User: The target is a GNAT superfamily N-acetyltransferase from Aureimonas pseudogalii, possibly just one domain of it, and the binder is a nanobody.

Target: MSPLVDKEASMNGTTTTLGHVDLSTAATSSETLEADGLLTSKLRIVRITTREGILRAIEIGREFHAESRYGYIPFSEAKFVRAYERLLTRPDTTLGVIVERKGEIVGVMGAEIGDYFLGTGCPIATNYFIYVSGKLRRTVLGGRIALKLMRLFIDWAKANGAHELNVHVTSGIHPAQTDKFMKRLGLQPYGGNYVIKFQS

Starting nanobody: QVQLQESGGGLVQAGGSLRLSCAASGSLSGEYAMTWYRQAPGKQREWVATMYSSGIAIYASSVEGRFTLSRDNAKNTVYLQMNSLKPEDTAVYYCNLVLNNRHYWGQGTQVTVSS

How does this design sit on the target?

Expert: All structures and outcomes here are computed, and no binding has been measured. Numbering runs sequentially along each chain, with no antibody scheme.

The nanobody covers a target helix and a neighbouring strand. Its CDR2 residues Tyr52, Ser54 and Ile56 lie along the helix between target Lys148 and Ala159, while Ile58 and Tyr59 meet the strand from target Arg44 to Arg47. In CDR1, Glu31 forms a salt bridge with target Lys158. Framework residues Trp47, Glu64 and Phe67 also contact the strand.

User: What does Y52G/S54H/I58W do in CDR2?

Expert: Predicted affinity is much lower, and no reliable pose emerges. In the parent, the best design so far, Tyr52 rests on target Leu152, Asp155, Trp156 and Ala159, Ser54 hydrogen-bonds to Asp155, and Ile58 packs against Ile45 and Leu152. Glycine removes a ring while the other mutations add bulk, and any of them could be responsible.

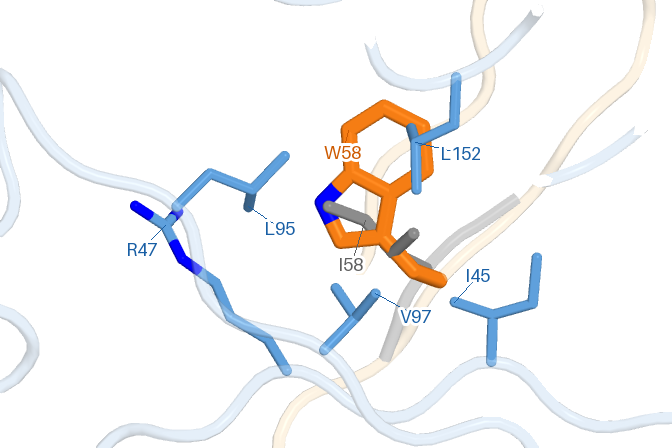
I58W laid onto the parent's pose near target Ile45, Arg47 and Leu152, with the old side chain gray, the new one orange and target residues blue. The close-ups each come from a single predicted structure, whose polar contacts are dashed; the text follows the consensus of the predictions, so the two can differ.

User: And A33K/A57W/Y59W?

Expert: This mutant has far lower predicted affinity and cannot be placed with confidence. The parent's Ala33 in CDR1 and Ala57 in CDR2 only graze target Ala159 and Ile45. Tyr59 packs on target Arg44, and its backbone hydrogen-bonds to those of Ile45 and Arg47. Larger side chains may crowd this arrangement.

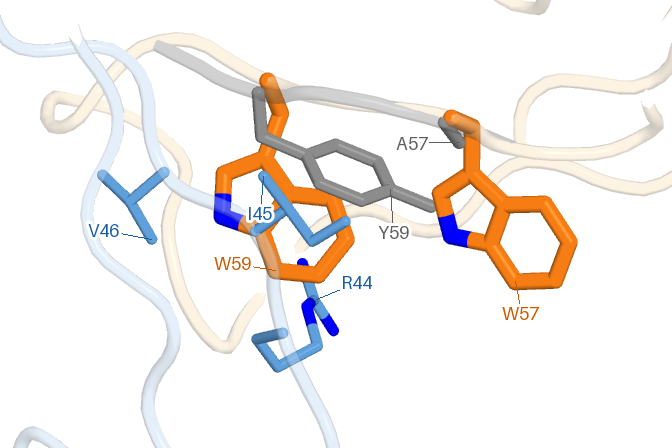
Y59W and A57W laid onto the parent's pose beside target Arg44, Ile45 and Val46.

User: What about I56N alone?

Expert: Predicted affinity falls sharply. Ile56 packs against target Lys148, Arg151 and Leu152. Asparagine trades that for a hydrogen bond to target Asp155, and the binder's Ser54 loses contact with Arg151. Lysine and arginine have long hydrocarbon stems, so this patch probably suits a nonpolar partner despite its charges.

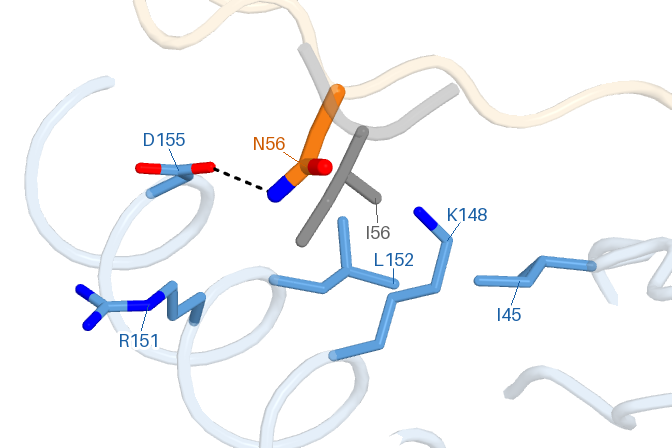
I56N with target Lys148, Arg151, Leu152 and Asp155.

User: How does S29D/A57P/I58V fare?

Expert: Its predicted affinity is higher, so it becomes the parent. Val58 keeps isoleucine's contacts with target Ile45 and Leu152 and adds Arg47, while Ser54 gains a backbone hydrogen bond to target Asp155. Pro57 brushes target Ile45 as alanine does, and CDR1 position 29 has no lasting contact either way. Proline may stiffen the loop and valine may seat it better, but neither is tested alone.

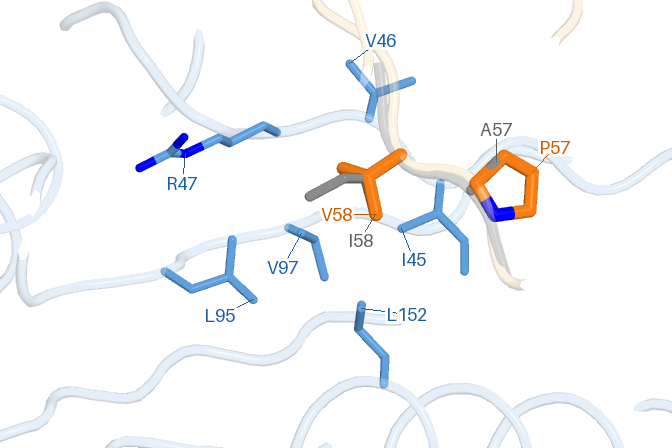
I58V and A57P near target Ile45, Val46, Arg47 and Leu152.

User: What happens with Y52F/S54N?

Expert: The mutant is much lower in predicted affinity, with no dependable pose. Phenylalanine lacks the hydroxyl of Tyr52, which lies against target Leu152, Asp155 and Trp156. Asparagine is larger than Ser54 and may disturb its hydrogen bonds to Asp155. The two effects cannot be separated.

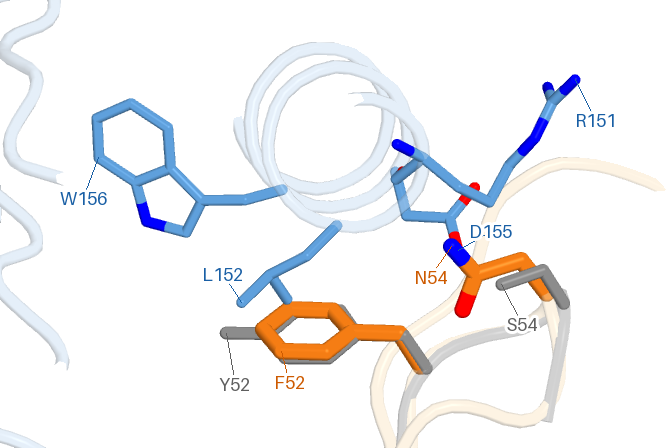
Y52F and S54N laid onto the parent's pose beside target Arg151, Leu152, Asp155 and Trp156.

User: And S53T, between those positions?

Expert: Predicted affinity is about the same, and the parent stays. Serine and threonine both just skim target Asp155, so the added methyl group seems to make little difference.

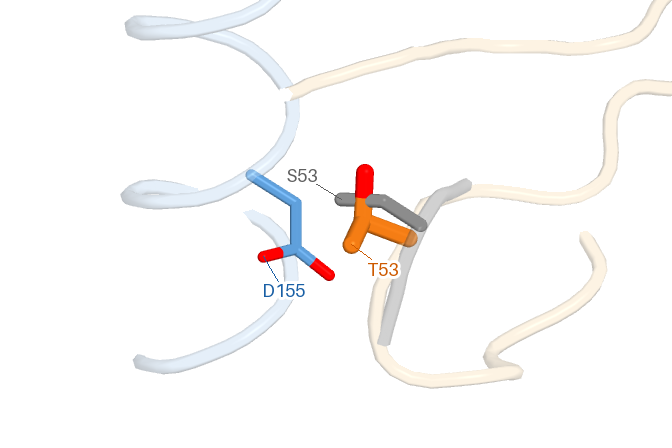
S53T beside target Asp155.

User: What does N101G do in CDR3?

Expert: It leaves predicted affinity essentially unchanged and is not kept. Asn101 lightly touches target Ala159, Asn160 and Gly161 at the end of the helix. Gly101 makes a backbone-to-backbone hydrogen bond with Ala159, without a clear net benefit.

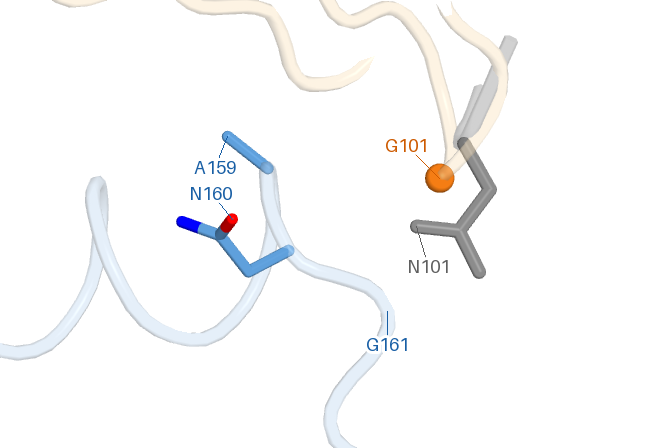
N101G with target Ala159, Asn160 and Gly161.

User: How about V98L, in the same loop?

Expert: Predicted affinity holds level, so Val98 remains. The longer leucine turns a glancing contact with target Ala159 into packing, but that apparently adds little.

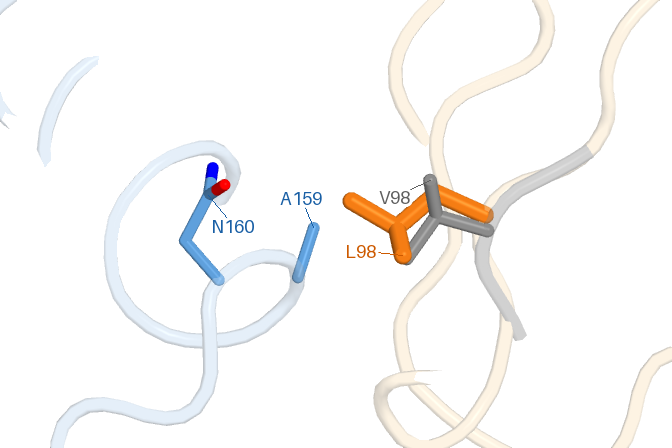
V98L near target Ala159 and Asn160.

User: What about I56L?

Expert: Predicted affinity is far lower, and the pose becomes uncertain. Leucine is as hydrophobic as isoleucine but branches one carbon farther from the backbone. Together with the asparagine result, this suggests that packing on target Lys148, Arg151 and Leu152 depends on isoleucine's shape.

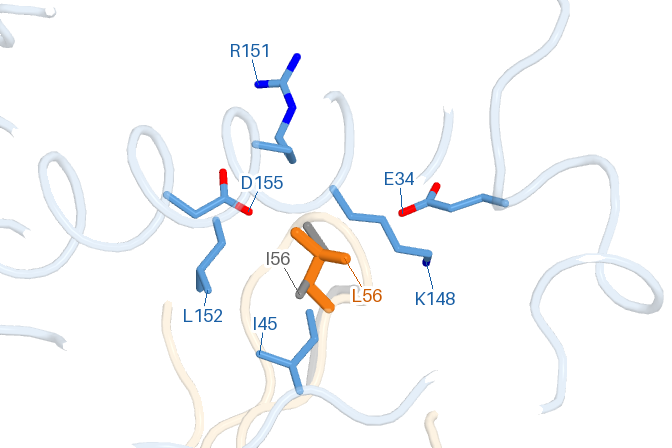
I56L with target Lys148, Arg151, Leu152 and Asp155.

User: And L99I, in CDR3?

Expert: This raises predicted affinity and gives a new parent. Leu99 has no stable target contact, and Ile99 only grazes target Ala159. The larger change is in its neighbours: Asn100 and Asn101 gain backbone hydrogen bonds to the backbone of Ala159, and Asn101 packs on target Asn160. Isoleucine's branching may shape the loop to fit the helix end.

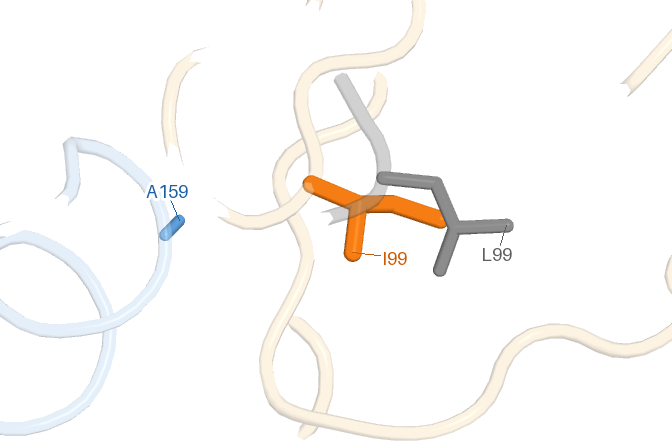
L99I near target Ala159.

User: What comes of S54I/Y59F/N101Q?

Expert: A much lower predicted affinity, with no trustworthy pose. Ile54 lacks the hydroxyl that serine offers target Asp155. Phe59 removes a hydroxyl from the ring beside target Arg44, and Gln101 lengthens a side chain that rests on target Asn160. Losing the serine's bond is a plausible cause, though it is not isolated.

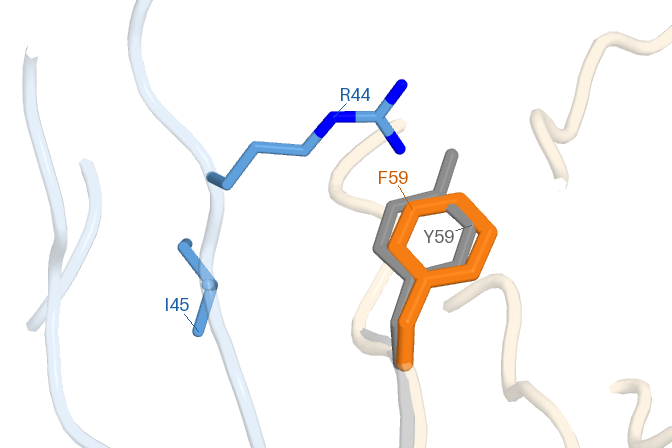
Y59F laid onto the parent's pose beside target Arg44 and Ile45.

User: What if two earlier mutations are combined, as I56L/V98L?

Expert: Predicted affinity drops steeply. Leu56 keeps target Arg151 and Leu152 but loses Lys148, while Leu98 packs on target Ala159 and Asn160. The backbone bonds from Ser54 to target Asp155, and from Asn100 and Asn101 to Ala159, disappear. The single mutants point to I56L as the likelier cause.

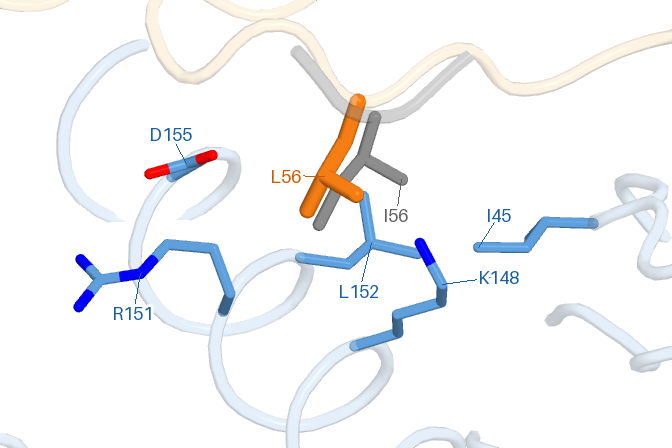
I56L among target Ile45, Lys148, Arg151, Leu152 and Asp155.

User: How does S53R/Y59S compare with the parent?

Expert: It is far lower in predicted affinity. Arg53 still only skims target Asp155, forming no salt bridge. Ser59 keeps the backbone bonds to target Ile45 and Arg47 but loses tyrosine's packing on Arg44. Ser54 also leaves target Arg151, and Asn100 loses its bond to target Ala159. Backbone pairing alone may be insufficient at position 59, though Arg53 could share the blame.

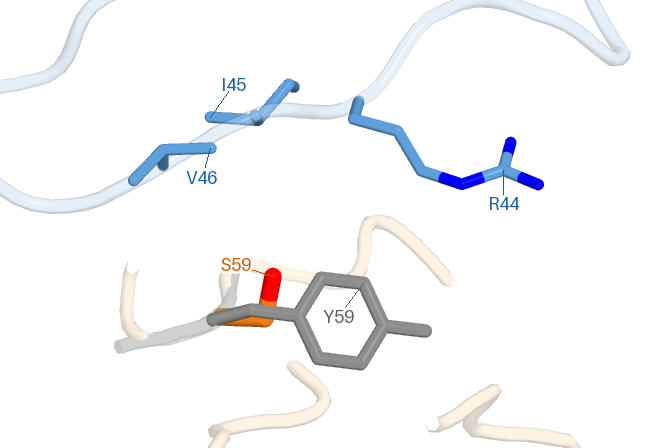
Y59S beside target Arg44, Ile45 and Val46.

User: And Y52W/S54Y?

Expert: Predicted affinity is much lower, and the modelling gives no convincing pose. Both mutations add bulk against the helix, where Tyr52 meets target Leu152, Asp155 and Trp156 and Ser54 bonds to Asp155. There may be too little room for one or both.

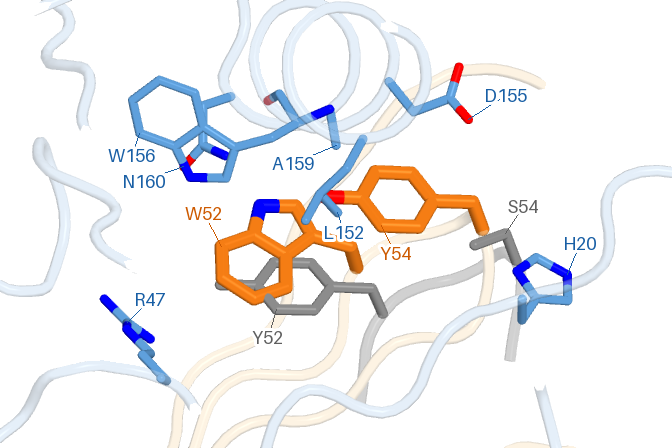
Y52W and S54Y laid onto the parent's pose near target Leu152, Asp155, Trp156 and Ala159.

User: What does Y32R/S54G/N101R do?

Expert: It lowers predicted affinity greatly. In CDR1, Arg32 gives up tyrosine's light touch on target Ala159. Gly54 keeps the backbone bond to target Asp155 but loses the side-chain bond and the packing on Arg151. Arg101 bonds to the backbone of target Asn160 and packs on it and Gly161, while the bonds from binder positions 100 and 101 to Ala159 vanish. The new contacts seem not to repay these losses.

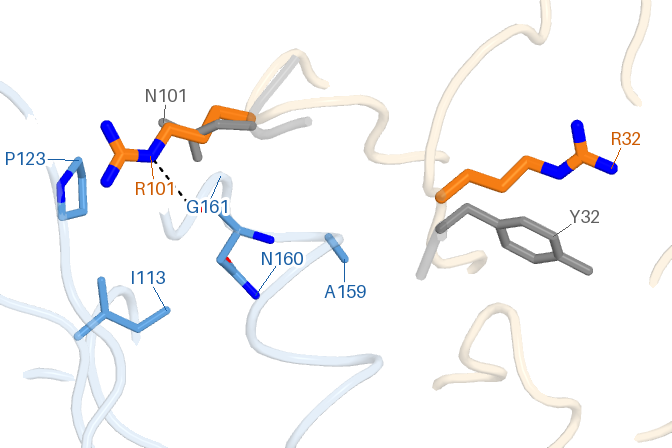
N101R and Y32R near target Ala159, Asn160 and Gly161.

User: What about E31T/N101G?

Expert: Predicted affinity is higher, and this mutant becomes the parent. Glu31 has a salt bridge with target Lys158 but also sits near the like-charged Asp155. Neutral Thr31 hydrogen-bonds to Lys158 and packs on Asp155, Lys158 and Ala159. Gly101 keeps the backbone bond to Ala159 and leaves target Asn160, which Val98 now packs against. N101G alone makes little difference on an earlier parent, so relief of charge repulsion at position 31 is a likely, though unproven, explanation.

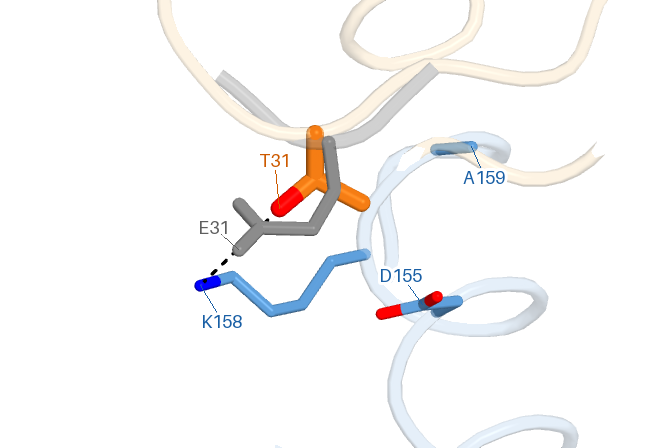
E31T with target Asp155, Lys158 and Ala159.

User: And T31I/S53G?

Expert: The mutant's predicted affinity is far lower. Ile31 has no hydroxyl for target Lys158 and loses steady contact altogether, while Gly53 still grazes target Asp155. Tyr32 now packs on target Lys158 and Ala159, and Trp47 on target Thr49. However, Val98 loses its packing on target Asn160, and Asn100 and Gly101 lose their bonds to Ala159. The missing hydroxyl or a looser CDR2 could explain the shift.

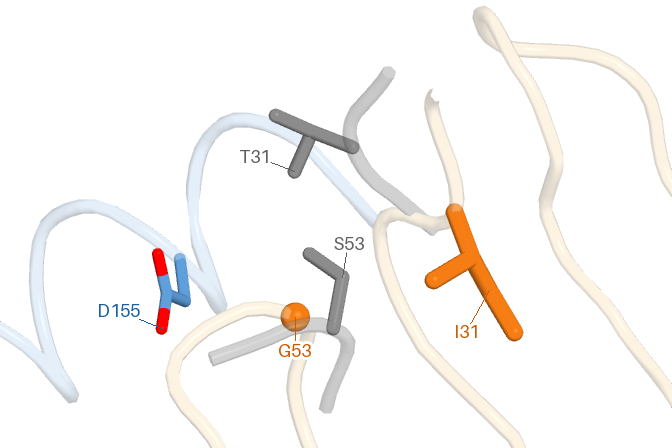
T31I and S53G near target Asp155, with the parent laid onto the mutant's pose.

User: Which design is best overall?

Expert: The one carrying S29D/E31T/A57P/I58V/L99I/N101G. Its predicted affinity is much higher than the starting design's, and its interface is modelled with confidence.

Final nanobody: QVQLQESGGGLVQAGGSLRLSCAASGSLDGTYAMTWYRQAPGKQREWVATMYSSGIPVYASSVEGRFTLSRDNAKNTVYLQMNSLKPEDTAVYYCNLVINGRHYWGQGTQVTVSS

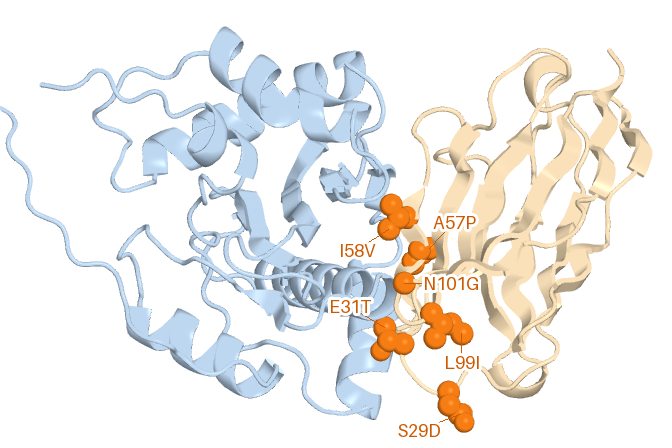
The final complex, with the target pale blue, the binder pale orange and side chains that differ from the start as orange spheres.

User: What does this target want from a binder?

Expert: The predictions favor a closely fitted CDR2. The clearest case is isoleucine at binder position 56, against target Lys148, Arg151 and Leu152. They also favor Tyr52 over target Leu152 and Trp156, and a small hydroxyl-bearing Ser54 for Asp155, although those two are only ever changed alongside other residues. At the strand, the best design uses Pro57, a compact hydrophobic Val58, and Tyr59, which packs on target Arg44 and pairs through its backbone with Ile45 and Arg47.

Toward the helix end, the predictions favor a neutral hydrogen-bonding residue such as Thr31 between target Asp155 and Lys158. They also favor Ile99, which appears to help the CDR3 backbone reach target Ala159.

They argue against asparagine or leucine at position 56 and, less directly, against bulky additions to CDR2, an acidic residue beside target Asp155, and any change that breaks the backbone bonds to Ala159.